# Editing an antibody Fv against a bacterial 4Fe-4S ferredoxin-type protein

Target, a bacterial 4Fe-4S ferredoxin-type domain-containing protein: MAEIRIDKDKCKGCFLCIQFCPLNCLEASQDLNKRGNQYAKKREGKKCAGCGNCYLVCPDVCIELYE

Starting Fv: VH: QVQLVQSGSELKKPGASVKVSCKASEYTSTDLIMNWVKQAPGQGFEWMGWIFTRAGKTTYAQGFTGRFVFSLDTSVSTAYLQISSLKAEDTATYYCANVTENGLDYWGQGTTVTVSS VL: DVVMTQTPPSLPVNPGEPASISCRSSQSLLQSYGITFLHWYLQKPGQSPQLLIYKVSNRASGVPDRFSGSGSGTDFTLKISWVEAEDVGVYFCSQSLGGLATFGGGTKLEIK

Co-folded model of the target and the binder:
């Protein structure tokens, strides 16, 4: 339903967005971004309901939601 | 570095209301994920929910979706818990706690609300 | 809701002895790539809780290395390699999957 876009290179790897996603739509990456951190990414096969928690909790403002 | 200072303990009668405050000491910061937690006397913890201080979005735990209201005054970095129609079972210590990537790592000192019949 | 079951409810120990506290969840807390939002807290007498261990095994700032956490899935353990008098209080596990926290019932650690 909703599209999650994550700017991986802004992410510091705190993973609050993963913790606060009620539908488990996000996961930690296996590789590192340009900052040297694991970053949050969309899980394959999971559908976002657009609740906005991930956007709101991200201290680095790296997440956008589109419907 | 974040300190959470709660309002003083209160003695209330059944049917009254109470408003507990939780002031964050970090200057001008409004980007807290403020949780409220209930601890009845001699009991463990019940998570009541959270409020995102940046946007005022709330989530309430099951059992806390009625008489319990979280709110903010961002101009003074203060979160509030209001409990209406107080019952004896509301007698408890109420904590505000901020969550970070490290879990609930900053807790207020607690506010004890006593509802006497 | 995820139910957290803690054992034992009371744990008397002599100073210098090890202690072990178990926490079990009603459903798996395993997230992709090994992230598990399972935390441990200590509430000393008359005080508010303090964070001890976050994400299963990470010690919070200032927590001595005699405290350790382990576990996966549904079964988690807090260990104290040797108990000191200042360790008395009630220990709680907590999970926060999906931003919906629940707590274990607590373990009261007492000297002797």
């Amino acid at each position: 339903m909703a599209e999650i876009r994550i700017d991986k290179d802004k992410c510091k790897g705190c993973f609050l967005c993963i913790q606060f996603c009620p539908l488990n739509c996000l996961e930690a990456s296996q590789d590192l971004n340009k900052r040297g951190n694991q970053y949050a990414k969309k899980r394959e096969g999971k559908k976002c309901a657009g609740c906005g928690n991930c956007y709101l909790v991200c201290p680095d403002v790296c997440i956008e939601l589109y419907e | 570095q974040v300190q959470l200072v709660q309002s003083g303990s209160e003695l209330k009668k059944p049917g009254a209301s109470v408003k507990v405050s939780c002031k964050a000491s970090e200057y001008t910061s409004t980007d807290l994920i403020m949780n409220w937690v209930k601890q009845a006397p001699g009991q463990g913890f019940e998570w009541m929910g959270w409020i995102f201080t940046r946007a005022g979005k709330t989530t309430y735990a099951q059992g806390f979706t009625g008489r319990f209201v979280f709110s903010l005054d961002t101009s003074v970095s203060t979160a509030y818990l209001q409990i209406s129609s107080l019952k004896a079972e509301d007698t408890a210590t109420y904590y505000c706690a901020n969550v970070t990537e490290n879990g609930l790592d900053y807790w207020g000192q607690g506010t004890t609300v006593t509802v006497s019949s | 809701d995820v139910v957290m079951t803690q054992t034992p409810p009371s744990l008397p120990v002599n100073p210098g002895e090890p202690a072990s506290i178990s926490c079990r969840s009603s459903q798996s807390l395993l997230q992709s790539y090994g992230i598990t939002f399972l935390h441990w807290y200590l509430q000393k007498p008359g005080q508010s809780p303090q964070l001890l261990i976050y994400k299963v095994s990470n010690r919070a700032s200032g927590v001595p290395d005699r405290f350790s956490g382990s576990g996966s899935g549904t079964d988690f353990t807090l260990k104290i390699s040797w108990v000191e008098a200042e360790d008395v209080g009630v220990y709680f596990c907590s999970q926060s999957l999906g931003g919906l926290a629940t707590f274990g019932g607590g373990t009261k650690l007492e000297i002797k």

The site spans two helical stretches of the target, around F20 and L56, and their neighboring loops and strands. At the start, heavy-chain I33, W50 and F52 gather around target F20, while heavy-chain R54 and K57 hydrogen-bond to the target's C51–L56 segment. Light-chain CDR-L3 hydrogen-bonds to target Q19, and CDR-L1 lies across target F15, I18 and the E27 strand.

Numbering is sequential along each chain, not by an antibody scheme. Each design is compared with the parent sequence, the best one so far. No experiments stand behind these structures and binding outcomes; all are predictions.

## Design 1: heavy-chain K57H, light-chain F37Y

Predicted binding after heavy-chain K57H and light-chain F37Y deteriorates sharply, and the parent sequence stays. In the parent, heavy-chain K57 hydrogen-bonds to target N53 and the C51 backbone, and light-chain F37 rests on target I18 and Q19. The variant cannot be placed reliably. Histidine may lack lysine's reach, but the added tyrosine hydroxyl could also be responsible.

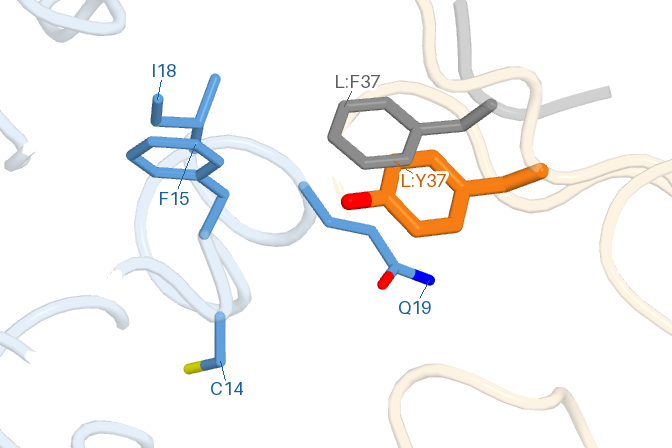
Light-chain F37Y near target C14, F15, I18 and Q19, with the old side chain gray, the new one orange and target residues blue. Each close-up shows one of several predicted models, with close polar atoms joined by dashes; the description keeps to bonds found in a majority of the models.

## Design 2: heavy-chain D31V, light-chain G98N

For the heavy-chain D31V, light-chain G98N variant, the interface is predicted to bind better, and this becomes the parent sequence. Heavy-chain position 31 has no stable contact either way. Light-chain N98 trades glycine's backbone hydrogen bond to target Q19 for glancing contact with Q19, C21 and N24. Elsewhere, heavy-chain L32 gains target P59, and the light-chain S96 backbone bonds to target Q19, though some other packing is lost. The contacts do not single out either edit.

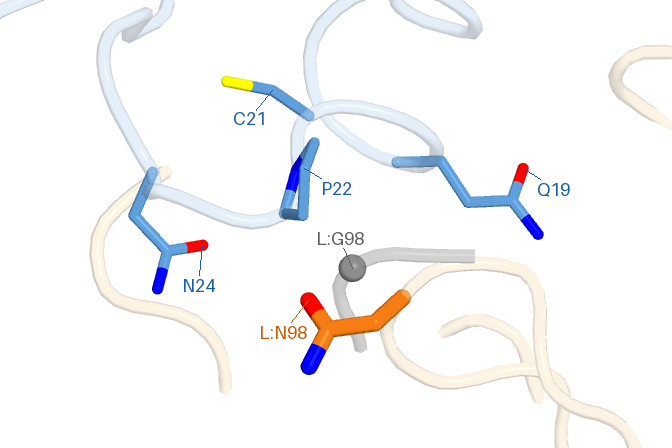
Light-chain G98N with target Q19, C21, P22 and N24.

## Design 3: heavy-chain S29T and L32F

With heavy-chain S29T and L32F, the binder is expected to hold the target about as before, so neither edit is kept. Threonine, like serine, only grazes target P59. Phenylalanine keeps leucine's contact with target P59 but loses V57, suggesting that extra bulk adds little here.

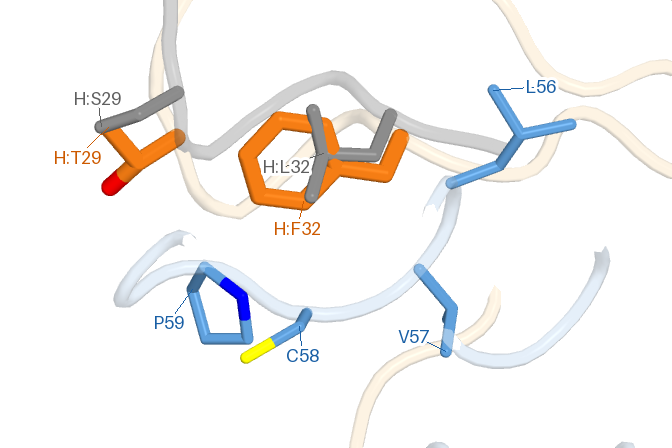
Heavy-chain L32F and S29T with target L56, V57, C58 and P59.

## Design 4: heavy-chain R54F

Following heavy-chain R54F, the target is predicted to be bound worse than by the parent sequence, which stays. Arginine brushes target Y55, L56 and C58, whereas phenylalanine finds no lasting contact. New contacts elsewhere do not compensate. This lone edit suggests that a flexible hydrogen-bond donor suits the end of this target helix, where backbone carbonyls tend to be exposed.

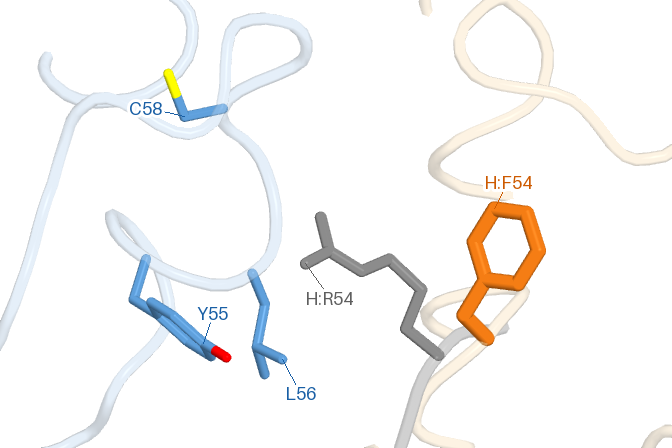
Heavy-chain R54F with target Y55, L56 and C58.

## Design 5: heavy-chain E101F, light-chain Y33M

The heavy-chain E101F, light-chain Y33M variant should, by prediction, bind less tightly than the parent sequence, and is dropped. In the parent, heavy-chain E101 lies against target C14 and L16, and light-chain Y33 against target I18. The variant's placement is uncertain, so the cost could come from losing the acid, losing the tyrosine ring, or both.

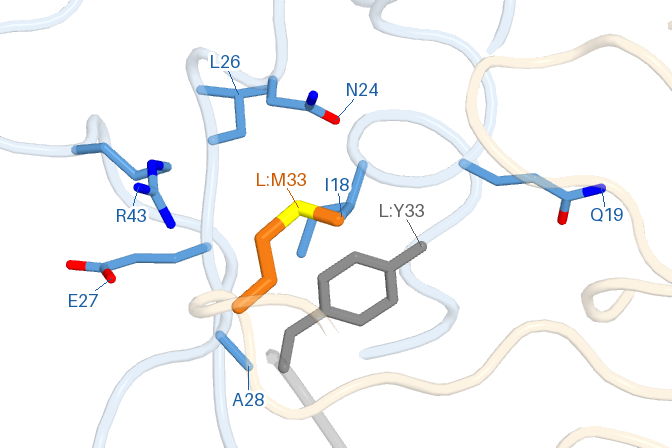
Light-chain Y33M with target I18, Q19, N24, E27 and A28.

## Design 6: heavy-chain L32S and F52W

Modelled binding after heavy-chain L32S and F52W deteriorates, and both edits are discarded. Tryptophan keeps phenylalanine's contacts with target N53, L56 and V57 and adds F20. Serine, however, only skims target L56 and V57, where leucine packs against V57 and P59. Heavy-chain I33 also loses target V57, and light-chain G99 its bond to target Q19. Either thinner hydrophobic cover or crowding by the larger ring could explain this.

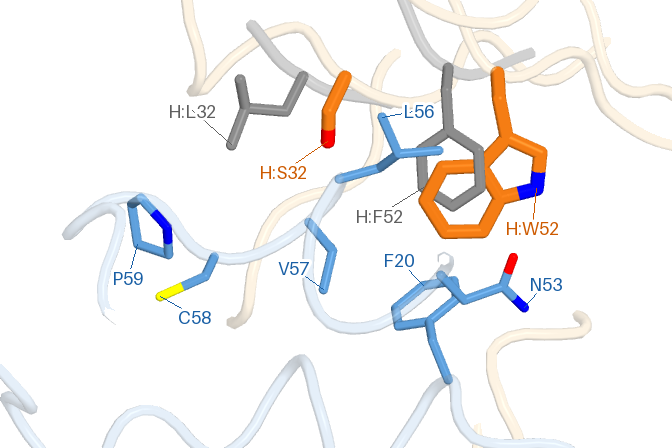
Heavy-chain F52W and L32S with target F20, N53, L56, V57 and P59.

## Design 7: heavy-chain F52G, light-chain G99Y

For the heavy-chain F52G, light-chain G99Y variant, the interface is predicted to bind far worse, leaving the parent sequence in place. No dependable model of the complex emerges. Glycine removes the heavy-chain ring covering target N53, L56 and V57, while tyrosine adds bulk where the light-chain backbone bonds to target Q19. Either could disrupt the fit.

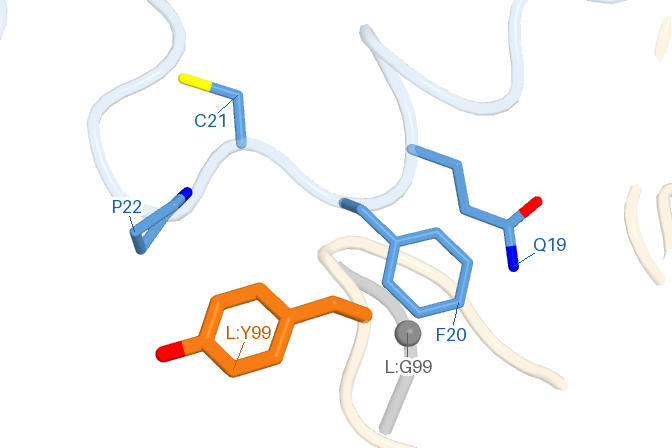
Light-chain G99Y with target Q19, F20, C21 and P22.

## Design 8: heavy-chain R54L, light-chain Y33L

Once heavy-chain R54L and light-chain Y33L are introduced, the binder is expected to bind far more loosely, and neither is retained. The parent's light touch on target Y55, L56 and C58 and its tyrosine contact with target I18 have no reliable counterpart in the variant. Another nonpolar replacement for heavy-chain R54 fits design 4, although the light-chain edit may contribute.

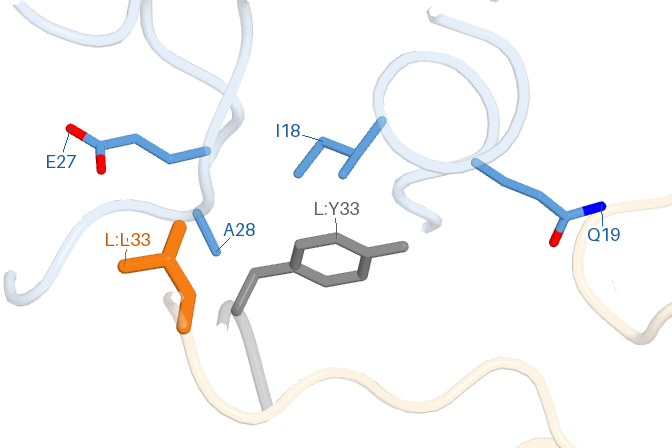
Light-chain Y33L with target I18, Q19, E27 and A28.

## Design 9: heavy-chain I33M and K57S

Following heavy-chain I33M and K57S, predicted binding is worse than for the parent sequence, which stands. Methionine keeps isoleucine's contact with target F20 but loses V57. Serine gives up lysine's hydrogen bonds to target N53 and the C51 backbone, along with its packing on L56. It is probably too short to reach them, though the two losses cannot be weighed separately.

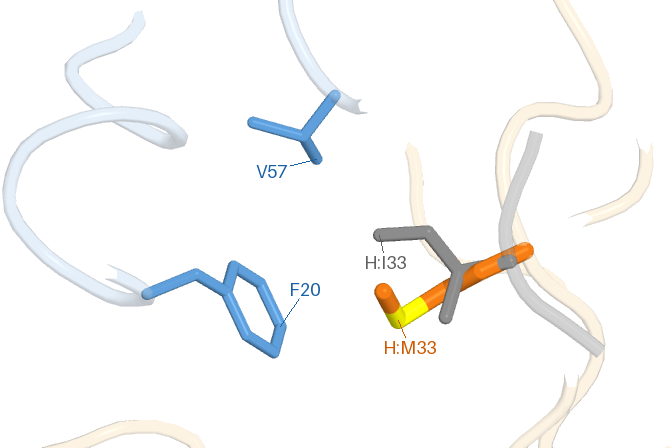
Heavy-chain I33M with target F20 and V57.

## Design 10: heavy-chain K57Y, light-chain N98H

The heavy-chain K57Y, light-chain N98H variant is expected to bind much less tightly than the parent sequence and is set aside. Its position on the target is unresolved. Rings replace both the lysine that bonds to target C51 and N53 and the asparagine beside target Q19, C21 and N24. Lysine's slender, charged side chain seems hard to replace, but it is never edited alone.

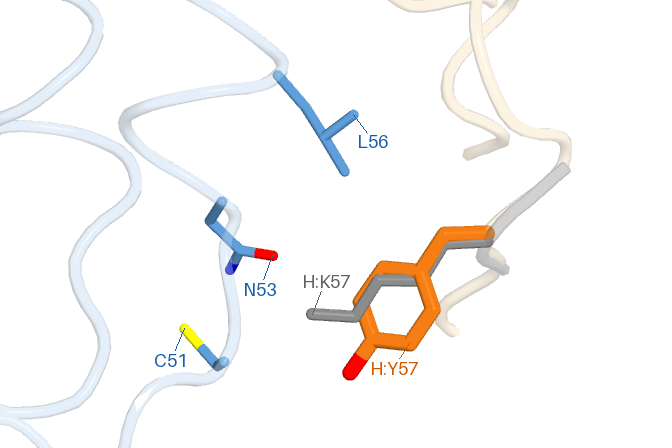
Heavy-chain K57Y with target C51, N53 and L56.

## Design 11: heavy-chain F52G, light-chain S96T

Computed binding after heavy-chain F52G and light-chain S96T deteriorates sharply, so the parent sequence is unchanged. Again the complex cannot be modelled with confidence. Threonine adds a methyl group where light-chain S96 hydrogen-bonds to target Q19. The edit shared with design 7 makes lost aromatic cover over target L56 and V57 a likely cause, without proving it.

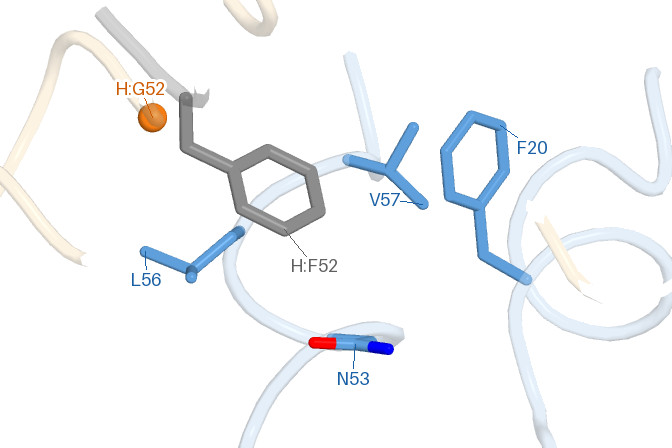
Heavy-chain F52G with target F20, N53, L56 and V57.

## Design 12: light-chain I35L and N98G

For the light-chain I35L and N98G variant, the modelled interface binds about the same, and the parent sequence stays. Leucine reaches target I18 as well as F15, and glycine restores the backbone bond to target Q19. Meanwhile, light-chain Y33 loses target I18 and the light-chain S96 backbone loses target Q19, so gains and losses may cancel.

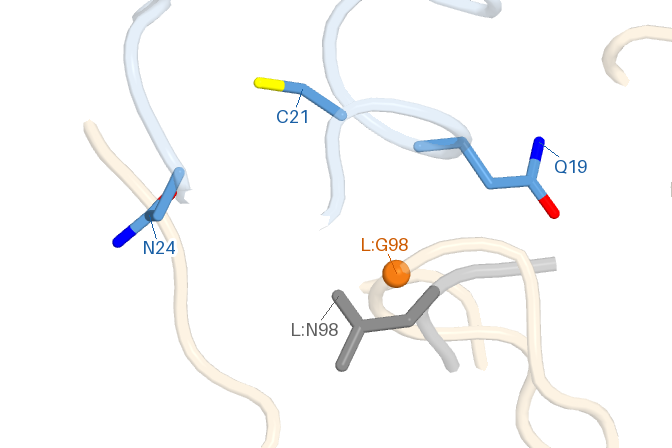
Light-chain N98G with target Q19, C21 and N24.

## Design 13: heavy-chain W50Q, light-chain I35L

Once heavy-chain W50Q and light-chain I35L are adopted, the binder is predicted to bind more tightly, making this the parent sequence. Leucine again spans target F15 and I18. Glutamine makes only marginal contact with target F20, where tryptophan packs, but heavy-chain F52 and V99 now meet that ring. Leucine's branching may suit its hydrophobic patch, although design 12 shows it does not guarantee a gain.

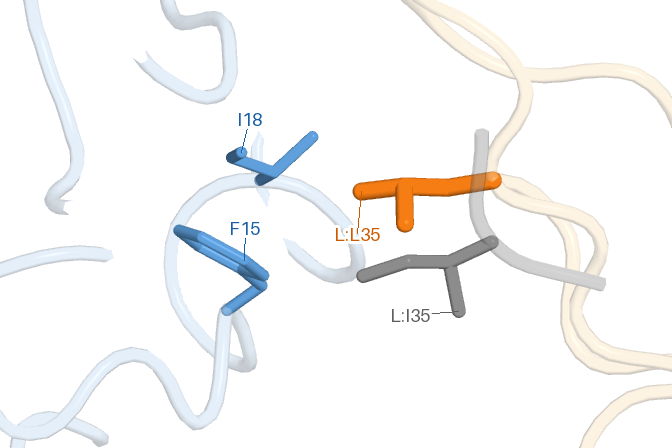
Light-chain I35L with target F15 and I18.

## Design 14: heavy-chain V99T

Following heavy-chain V99T, the target is expected to be bound better than by the parent sequence, and the edit carries forward. Valine and threonine have similar shapes, and both pack against target F20. The gain belongs to this single edit, but the contacts do not explain it, and no new hydrogen bond to the target appears.

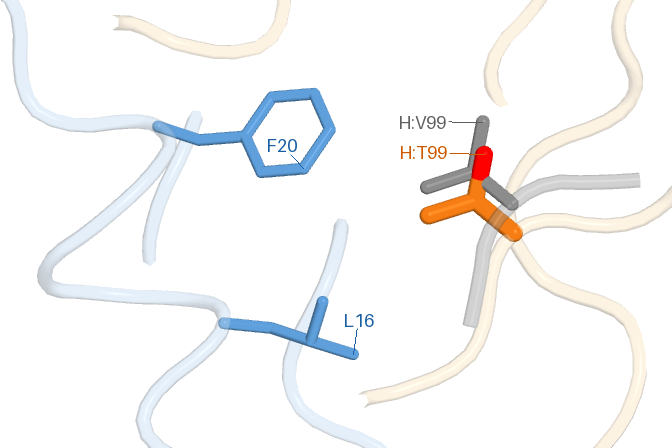
Heavy-chain V99T with target L16 and F20.

## Design 15: heavy-chain Q50W and N102R

The heavy-chain Q50W and N102R variant should bind more tightly in the model, and it becomes the parent sequence. Tryptophan restores full packing against target F20, while heavy-chain position 102 has no consistent target contact before or after. Heavy-chain I33 gains target L16, and light-chain Q31 gains packing on target I18 and a bond to N24. Better burial of target F20 is plausible, but an indirect effect of arginine cannot be excluded.

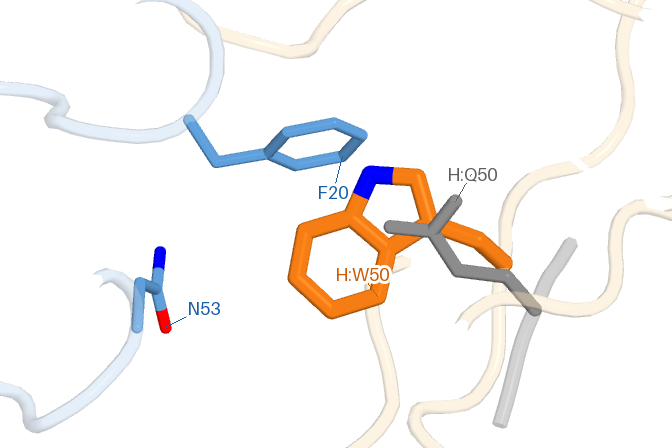
Heavy-chain Q50W with target F20 and N53.

## Design 16: light-chain S32H and S96D

Predicted binding after light-chain S32H and S96D deteriorates, and neither edit is kept. Light-chain S32 sits against target E27 and bonds to the A28 backbone, whereas histidine engages target R43 instead. Aspartate still bonds to target Q19. Light-chain Q31 loses its backbone partners at target I18 and Q19, suggesting that CDR-L1 is displaced.

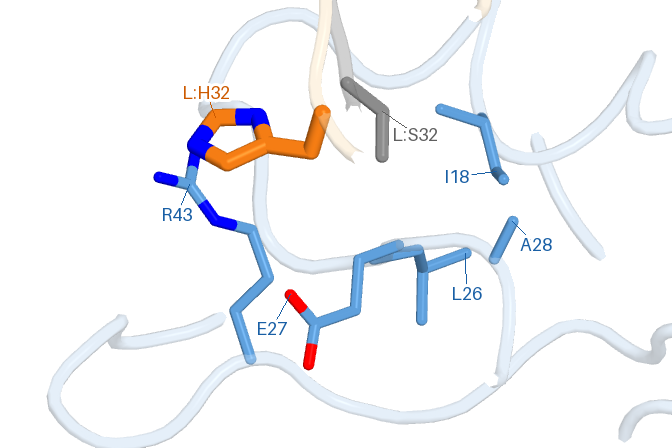
Light-chain S32H with target I18, E27, A28 and R43.

## Design 17: heavy-chain R54I, light-chain Q31T

For the heavy-chain R54I, light-chain Q31T variant, the interface is predicted to bind far worse, and the parent sequence remains. The variant has no trustworthy placement. In the parent, heavy-chain R54 bonds to the backbone of target L56 and C58, and light-chain Q31 bonds to target N24 and the I18 and Q19 backbone. Isoleucine's side chain cannot donate hydrogen bonds, and threonine probably falls short.

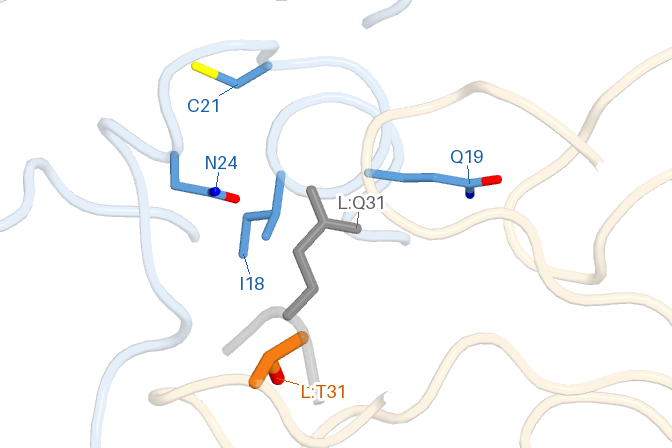
Light-chain Q31T, laid onto the earlier design's pose, with target I18, Q19, C21 and N24.

## Design 18: light-chain S32K and L35V

With light-chain S32K and L35V, the binder is expected to bind more loosely, so both edits are dropped. Lysine loses serine's bond to the target A28 backbone and only grazes E27 and R43. The shorter valine keeps target F15 but loses I18. Light-chain Q31 loses the same backbone bonds as in design 16, hinting that a larger residue at light-chain position 32 unsettles the loop.

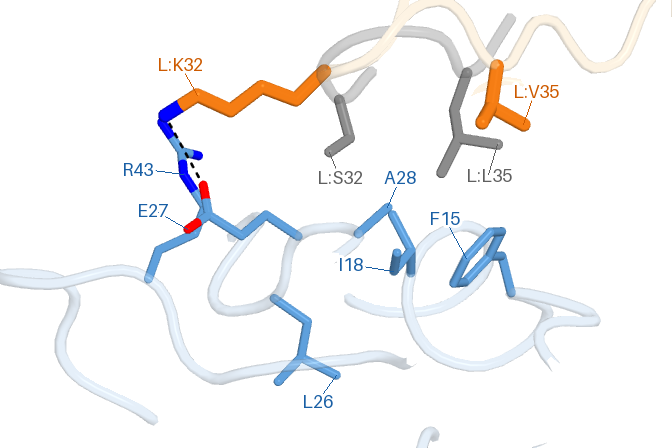
Light-chain S32K and L35V with target F15, I18, E27, A28 and R43.

## The resulting Fv and what the target favors

Design 15 is the best overall, with a confidently modelled interface and far better predicted binding than the start. It carries heavy-chain D31V, V99T and N102R and light-chain I35L and G98N.

Final Fv: VH: QVQLVQSGSELKKPGASVKVSCKASEYTSTVLIMNWVKQAPGQGFEWMGWIFTRAGKTTYAQGFTGRFVFSLDTSVSTAYLQISSLKAEDTATYYCANTTERGLDYWGQGTTVTVSS VL: DVVMTQTPPSLPVNPGEPASISCRSSQSLLQSYGLTFLHWYLQKPGQSPQLLIYKVSNRASGVPDRFSGSGSGTDFTLKISWVEAEDVGVYFCSQSLNGLATFGGGTKLEIK

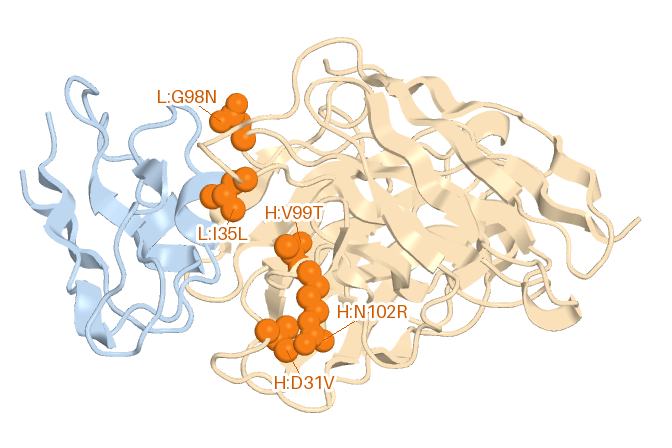
The whole final complex, with the target pale blue, the binder pale orange and side chains that differ from the start as orange spheres.

The predictions favor hydrophobic cover over target F20, L56, V57 and P59, supplied by heavy-chain L32, I33, W50 and F52. Heavy-chain position 50 also tolerates glutamine, and position 99 prefers threonine to valine. Beside this patch, the models favor long hydrogen-bond donors: heavy-chain R54 for the target L56 and C58 backbone, and heavy-chain K57 for target N53 and the C51 backbone.

Around target Q19, they favor a polar network from light-chain Q31, S96, N98 and the G99 backbone. In the final model, light-chain N98 also bonds to target N24 and the C21 backbone. Small light-chain S32 fits against the target's E27–A28 strand, and light-chain L35 covers target F15 and I18.

The predictions argue against nonpolar replacements for heavy-chain R54, replacing heavy-chain K57, stripping the ring from heavy-chain F52, and enlarging light-chain S32. Of these, only heavy-chain R54F is tested alone, so the rest are inferences from paired edits.